Researcher: The surface the binder covers is a mostly helical patch, edged by loops, on a bacterial HTH merR-type domain-containing protein. The binder is a 69-residue minibinder.

The target sequence is: MRHVRISKDGMMKPVMIGQLASETSTKVTTIRFYESIGLLRSAPRTASGRRTYDASDIERLHFIRNGRRLGFSVDEIRSLMGLAQNPDQDCGAASAIAAQHLKDVEERLAQLAVLRDELAMLSQSCTKARMADCRIMKAIGKGHPQADQ

The starting binder is: KRSREEDEALLEFYEELLADNADDPLVREDILFTMYVVSKNGDPEIWERFARLAERYGDGYFVELFRRR

In silico complex, binder last:
Amino acid sequence: MRHVRISKDGMMKPVMIGQLASETSTKVTTIRFYESIGLLRSAPRTASGRRTYDASDIERLHFIRNGRRLGFSVDEIRSLMGLAQNPDQDCGAASAIAAQHLKDVEERLAQLAVLRDELAMLSQSCTKARMADCRIMKAIGKGHPQADQ
Amino acid sequence: KRSREEDEALLEFYEELLADNADDPLVREDILFTMYVVSKNGDPEIWERFARLAERYGDGYFVELFRRR
């Protein structure tokens, strides 16, 4: 059973960057990067100069990591985090960000489908054993795959 | 606007970030783009050193991005 560190006020005790990294499965350097670009707030420091993090920092890092995993850009994550700070605000702005992201994902899927079709045509066209005569290698060298008719 | 000392610290910071995150394409891409943005405000000598990091850790897109004027 894993122990949860809770202060007498029910709040998680501050932790150092190494424990934040461990609890969120995130590299220390990634955490420092997100701090440097303002996605994570600058952490308070101890008298020795070490950064300390609390439960809200853990929640923010999970949000960032999950948003990146879903394909949201850093800028989209920043916008979504800003909206989350205004709980009375209409959800429409968050919906608009998700809709634009979906459109971007659909465009990437269409591009991959074209690539898939091109590779399928190329894989069917080459029957020669010699690499010097290979249509696949020639198409790669020219930069534009060609269907063998 | 940035001192030479600040630029040197940024170079060390970005080199550490890129080396440690070379195996994570999403984080690496975010680091490289952010590095490009900050390098535009630097000393031309410092910009060249940032460009070398992009050549070492980036792909053709980032190499070309740093080569543009």
């Amino acid at each position: 059973m894993r122990h949860v560190r809770i202060s007498k006020d029910g709040m998680m005790k501050p932790v150092m960057i190494g424990q934040l990294a461990s609890e969120t499965s995130t590299k220390v350097t990634t955490i420092r990067f997100y701090e440097s670009i303002g996605l994570l707030r600058s952490a308070p420091r101890t008298a020795s100069g070490r950064r300390t993090y609390d439960a809200s920092d853990i929640e923010r890092l999970h949000f960032i990591r999950n948003g990146r995993r879903l394909g949201f850009s850093v800028d989209e994550i920043r916008s979504l985090m800003g909206l989350a700070q205004n709980p009375d605000q209409d959800c429409g702005a968050a919906s608009a960000i998700a809709a634009q992201h979906l459109k971007d994902v659909e465009e990437r899927l269409a591009q991959l489908a074209v690539l898939r079709d091109e590779l399928a045509m190329l894989s069917q066209s080459c029957t020669k054993a010699r690499m010097a005569d290979c249509r696949i290698m020639k198409a790669i060298g020219k930069g534009h795959p060609q269907a063998d008719q | 606007k940035r001192s030479r000392e600040e630029d040197e610290a940024l170079l060390e910071f970005y080199e550490e970030l890129l080396a440690d995150n070379a195996d994570d394409p999403l984080v690496r891409e975010d680091i490289l783009f952010t590095m490009y943005v900050v390098s535009k405000n630097g000393d031309p000598e410092i910009w060249e050193r940032f460009a070398r990091l992009a050549e070492r850790y980036g792909d053709g897109y980032f190499v070309e991005l740093f080569r543009r004027r």

Modeller: The structures are computed rather than measured, so every effect on binding is a prediction too. Each variant is built on and compared with the reference, the best design so far.

Researcher: What does F13→D/D20→Y/D23→Y/T34→W do, spanning the binder's first two helices and the loop between them?

Modeller: It is predicted to be damaging. Neither the start nor this variant docks in a reliable position, so contacts cannot explain the result, and no single edit can be blamed.

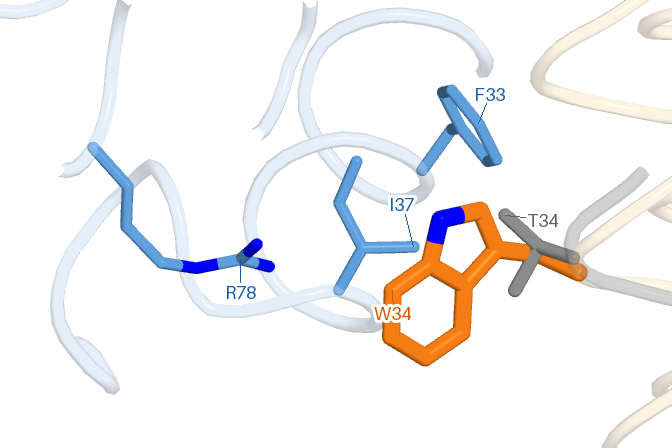
Binder edit T34→W, with the old side chain gray, the new one orange, and target F33, I37 and R78 blue. Each close-up shows one of several predicted models, with close polar atoms joined by dashes; the discussion ignores those that don't recur across predictions.

Researcher: And L26→Y, in helix 2?

Modeller: The calculation disfavors it. Tyrosine is bulkier than leucine, but with the docking still uncertain, the cause is unclear.

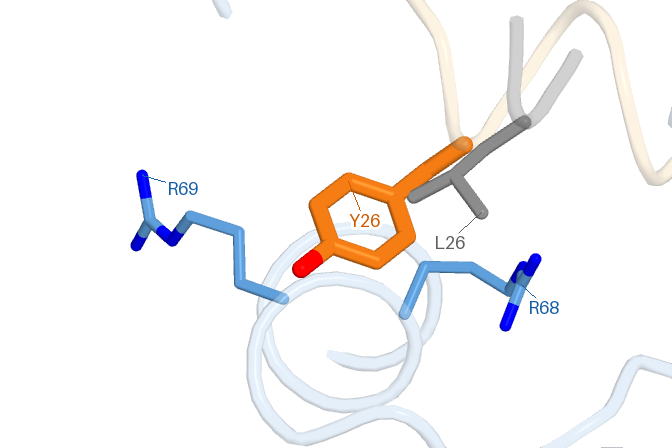
Binder edit L26→Y with target R68 and R69.

Researcher: What about D20→Y alone, in helix 1?

Modeller: The predicted effect is negative. A small acid gives way to an aromatic ring, again with no dependable interface to interpret.

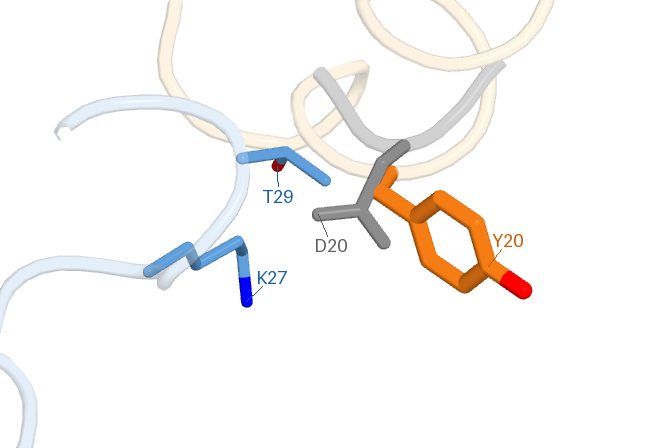
Binder edit D20→Y with target K27 and T29.

Researcher: How does the charge reversal E48→R fare, in helix 3?

Modeller: It is predicted to be tolerated, with essentially no change. The binder's placement stays unresolved, and the edit is not kept.

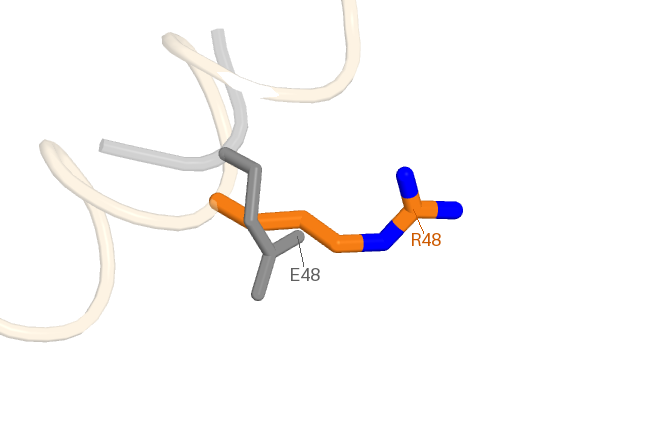
Binder edit E48→R, with no target residue near enough to draw.

Researcher: And D20→W?

Modeller: A predicted loss, still without a settled pose. Both aromatic replacements are disfavored, which suggests that this position prefers a small or acidic side chain.

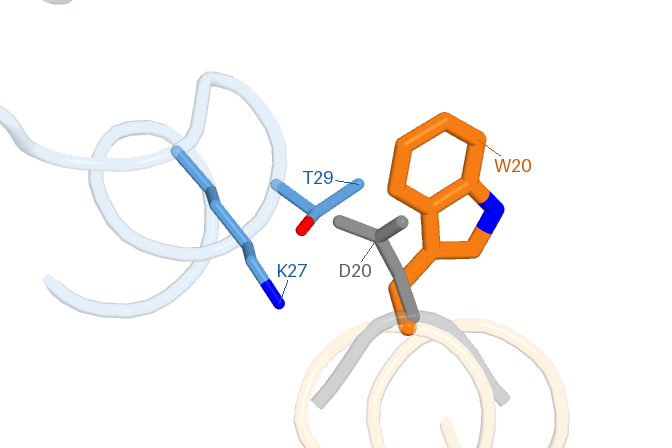
Binder edit D20→W with target K27 and T29.

Researcher: What happens with F33→G, in the binder's helix 2?

Modeller: It is expected to enhance affinity and becomes the reference. The binder now adopts a defined pose, although its G33 makes no consistent contact with the target. The effect may be indirect: perhaps the large ring hinders docking or alters how the binder's helices sit together.

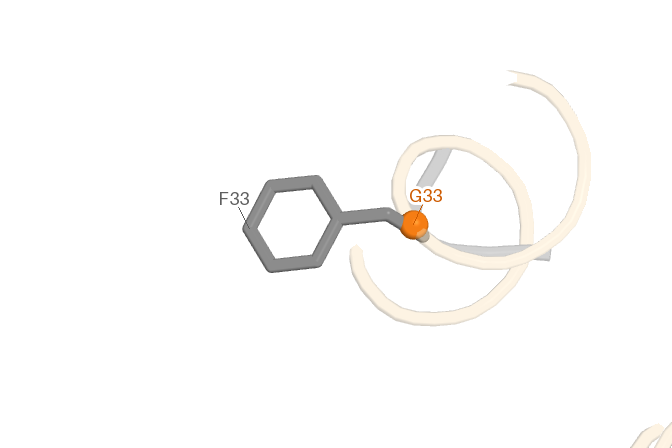
Binder edit F33→G, with no target residue within drawing range.

Researcher: And V27→M, in the same helix?

Modeller: A predicted gain, and it is carried forward. Valine rests against target T30, whereas the longer, flexible methionine reaches target F33, Y34 and R68. Methionine generally suits aromatic rings and the nonpolar stem of arginine, which may explain the preference.

The interface also shifts. Binder F13 trades target S36 for F33, binder D20 meets target K27, and binder D30 hydrogen-bonds to the backbone of target V74. Binder E16 gives up a salt bridge with target R32, and binder N21 a hydrogen bond to target T29.

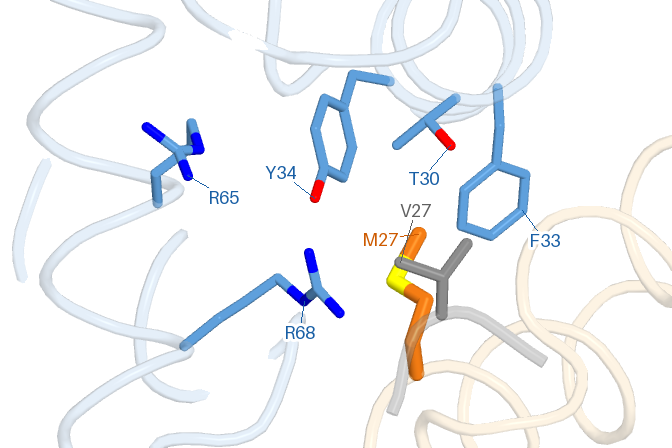
Binder edit V27→M with target T30, F33, Y34, R65 and R68.

Researcher: Next door, what does L26→Q do?

Modeller: It is favored by the calculation and joins the reference. Leucine lies against target G71, while glutamine lies against S73 in the same loop. A flexible polar side chain plausibly suits this edge better than leucine, or the tyrosine tried in the starting design.

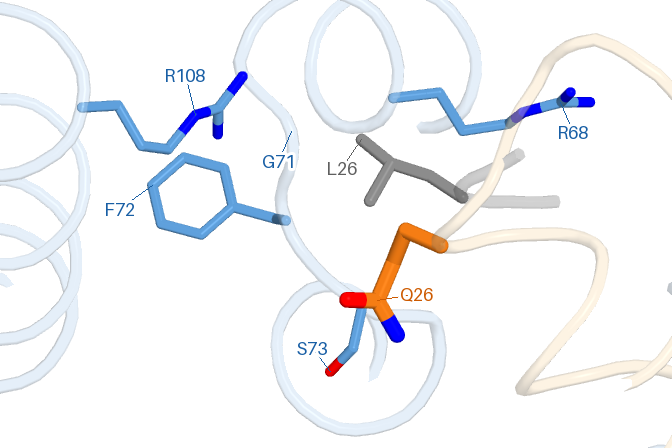
Binder edit L26→Q with target R68, G71, F72, S73 and R108.

Researcher: What about I31→A, further along helix 2?

Modeller: It is expected to reduce affinity sharply. Isoleucine sits against target F33, which alanine only grazes. Binder D30 moves onto that ring and loses its bond to the target V74 backbone, and binder Q26 leaves target S73. New hydrogen bonds, from the binder's D20 backbone to target K27 and from Q26 to the target F72 backbone, apparently cannot compensate.

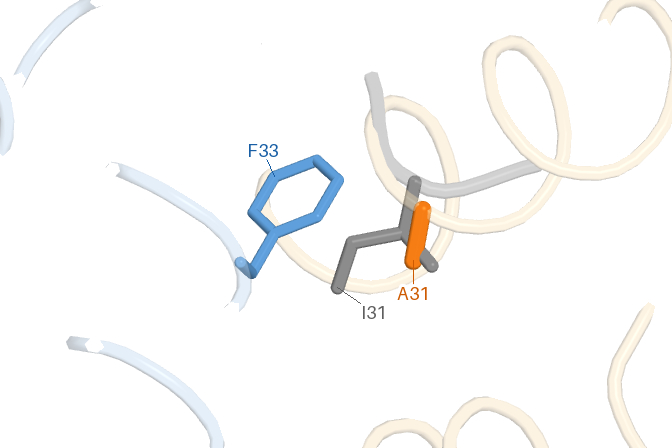
Binder edit I31→A with target F33.

Researcher: And F13→H/Y14→V/E16→N/M27→Y, across helices 1 and 2?

Modeller: A large predicted loss. In the reference, binder F13 covers target T29, R32 and F33, binder Y14 brushes target F33, binder E16 touches target T29, and binder M27 spans target F33, Y34 and R68. With all of them changed, the docking becomes unreliable, and their separate effects cannot be untangled.

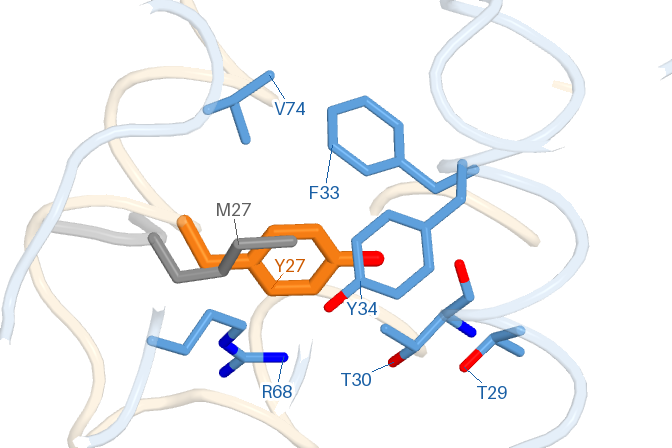
Binder edit M27→Y, overlaid on the reference pose, with target T29, T30, F33, Y34, R68 and V74.

Researcher: How does L17→E fare, in helix 1?

Modeller: It is predicted to be severely damaging. Leucine nestles against target T29 and F33, and with glutamate no clear pose remains. Burying a charge there probably costs too much, since it must shed its water.

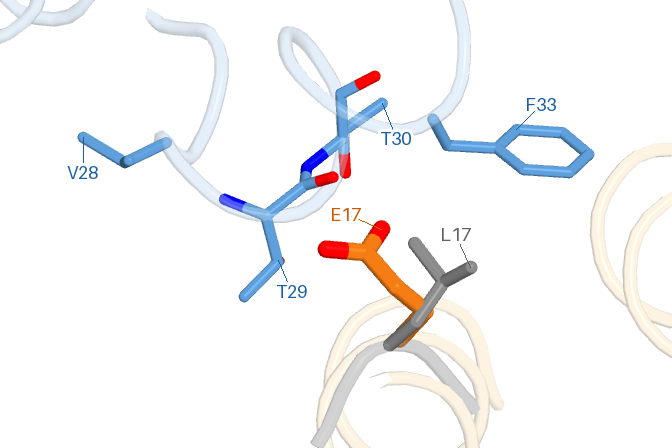
Binder edit L17→E, overlaid on the reference pose, with target V28, T29, T30 and F33.

Researcher: And Y14→R, one turn earlier?

Modeller: The calculation strongly disfavors it. Tyrosine only skims target F33, yet arginine leaves the docking uncertain. So light a contact hardly explains that; tyrosine may instead support the binder's own fold.

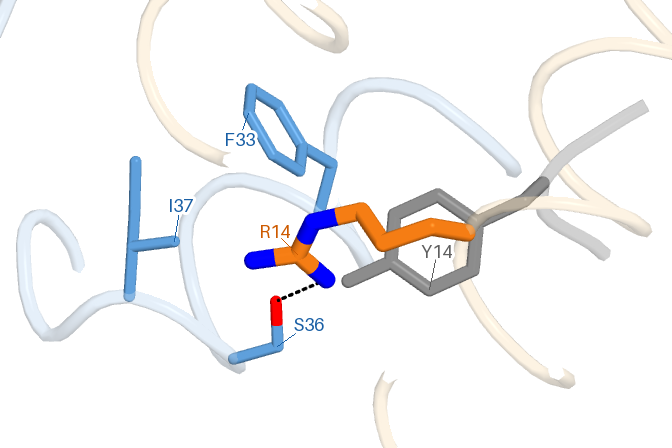
Binder edit Y14→R with target F33, S36 and I37.

Researcher: What about L17→K?

Modeller: The predicted effect is strongly negative. Leucine's fit against target T29 and F33 again gives way to an undefined pose. Since either charge is disfavored, the position seems to need a hydrophobic side chain.

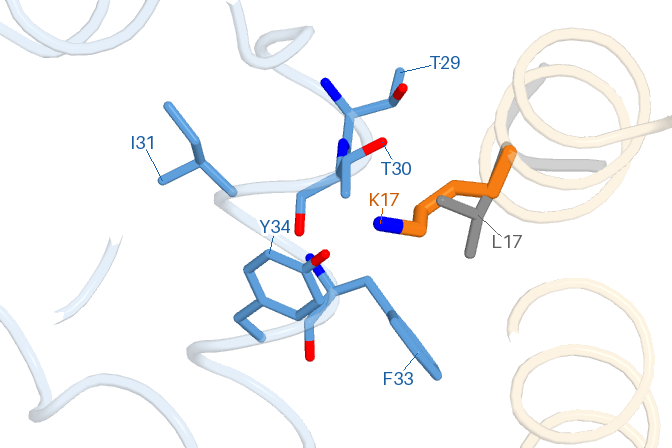
Binder edit L17→K, overlaid on the reference pose, with target T29, T30, I31, F33 and Y34.

Researcher: And T34→G, in helix 2?

Modeller: Affinity is expected to fall greatly. Threonine presses on target F33, while glycine scarcely reaches that ring or target I37. Binder F13 slides from target T29 and F33 to S36, and binder D20 leaves target K27. Binder Y14 closes on target F33 and binder E16 regains its salt bridge with target R32, seemingly to little avail. Threonine may hold the binder in register, and glycine may also loosen the helix.

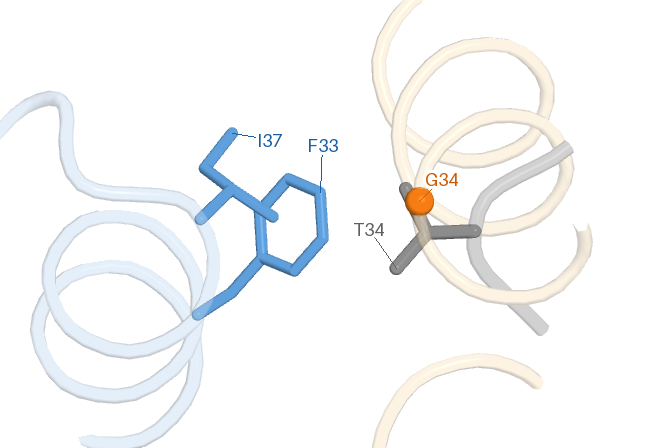
Binder edit T34→G with target F33 and I37.

Researcher: What does E16→R do, in helix 1?

Modeller: It brings a predicted loss. Both side chains lean on target T29, so the contacts do not explain it. One possibility is repulsion from the target's positively charged K27 and R32.

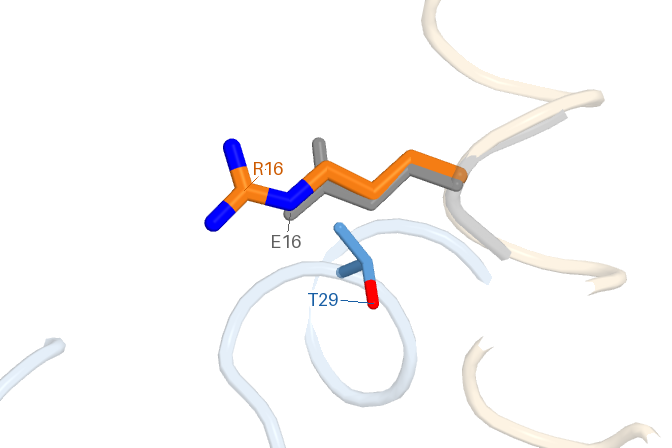
Binder edit E16→R with target T29.

Researcher: And A9→E/E16→Q/E29→K/N41→D, across helices 1 and 2?

Modeller: The set is predicted to be advantageous and becomes the reference. Binder Q16 keeps the contact with target T29, while binder positions 9, 29 and 41 have no lasting target contact before or after. Charge balance or helix stability could contribute, but no single edit can take the credit.

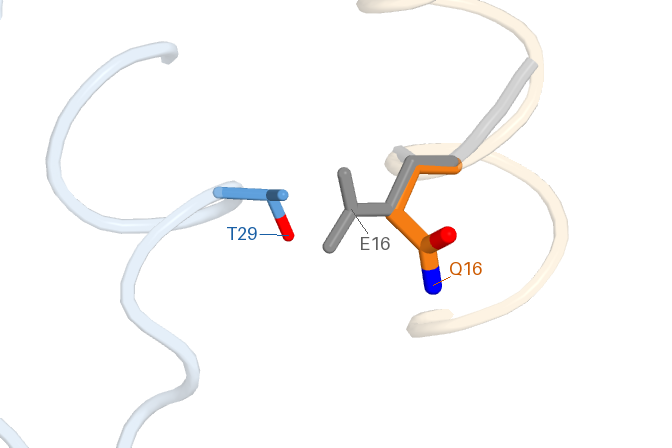
Binder edit E16→Q with target T29.

Researcher: What about N21→H, in helix 1?

Modeller: It is disfavored by the calculation. Asparagine hydrogen-bonds to target T30 and R68. Histidine keeps the T30 bond and rests against that residue, but loses R68. Binder T34 also picks up target I37, so the link to R68 may matter more than the added packing.

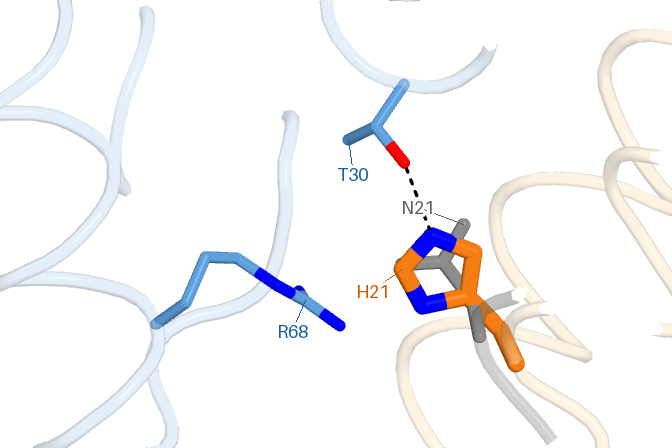
Binder edit N21→H with target T30 and R68.

Researcher: Which design is best overall?

Modeller: The one carrying A9→E/E16→Q/L26→Q/V27→M/E29→K/F33→G/N41→D. It shows a large predicted gain over the start and has a confidently modelled interface.

Its sequence is: KRSREEDEELLEFYEQLLADNADDPQMRKDILGTMYVVSKDGDPEIWERFARLAERYGDGYFVELFRRR

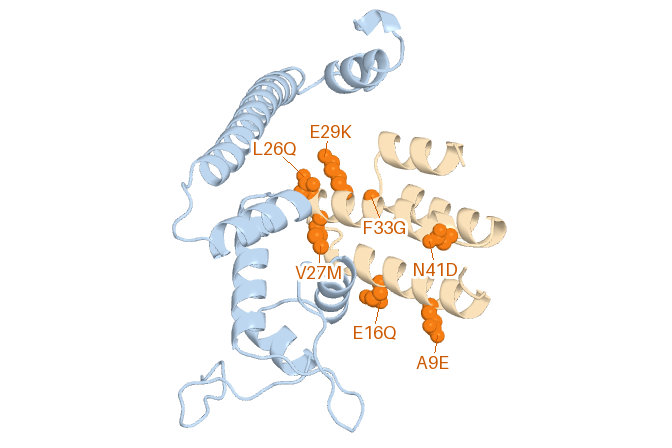
The final complex, with the target pale blue, the binder pale orange, and side chains that differ from the start as orange spheres.

Researcher: So what does this target want from a binder?

Modeller: The predictions favor two helices enclosing target F33 with largely nonpolar side chains: the binder's aromatic F13, aliphatic L17 and I31, long and flexible M27, and compact T34. M27 also extends to target Y34 and R68.

Around that core, they favor a polar rim. Binder D20 and D24 form salt bridges with target K27 and R68 respectively, and binder N21 links target T30 and R68. Binder D30 bonds to the target V74 backbone, while binder Q16 and Q26 rest on target T29 and S73.

On the binder, the predictions argue against a charge at 17, trimming 31 or 34, aromatics at 20, histidine at 21 and arginine at 14 or 16. They also prefer glycine to phenylalanine at binder position 33, though glycine at neighbouring 34, which faces the target, is strongly disfavored.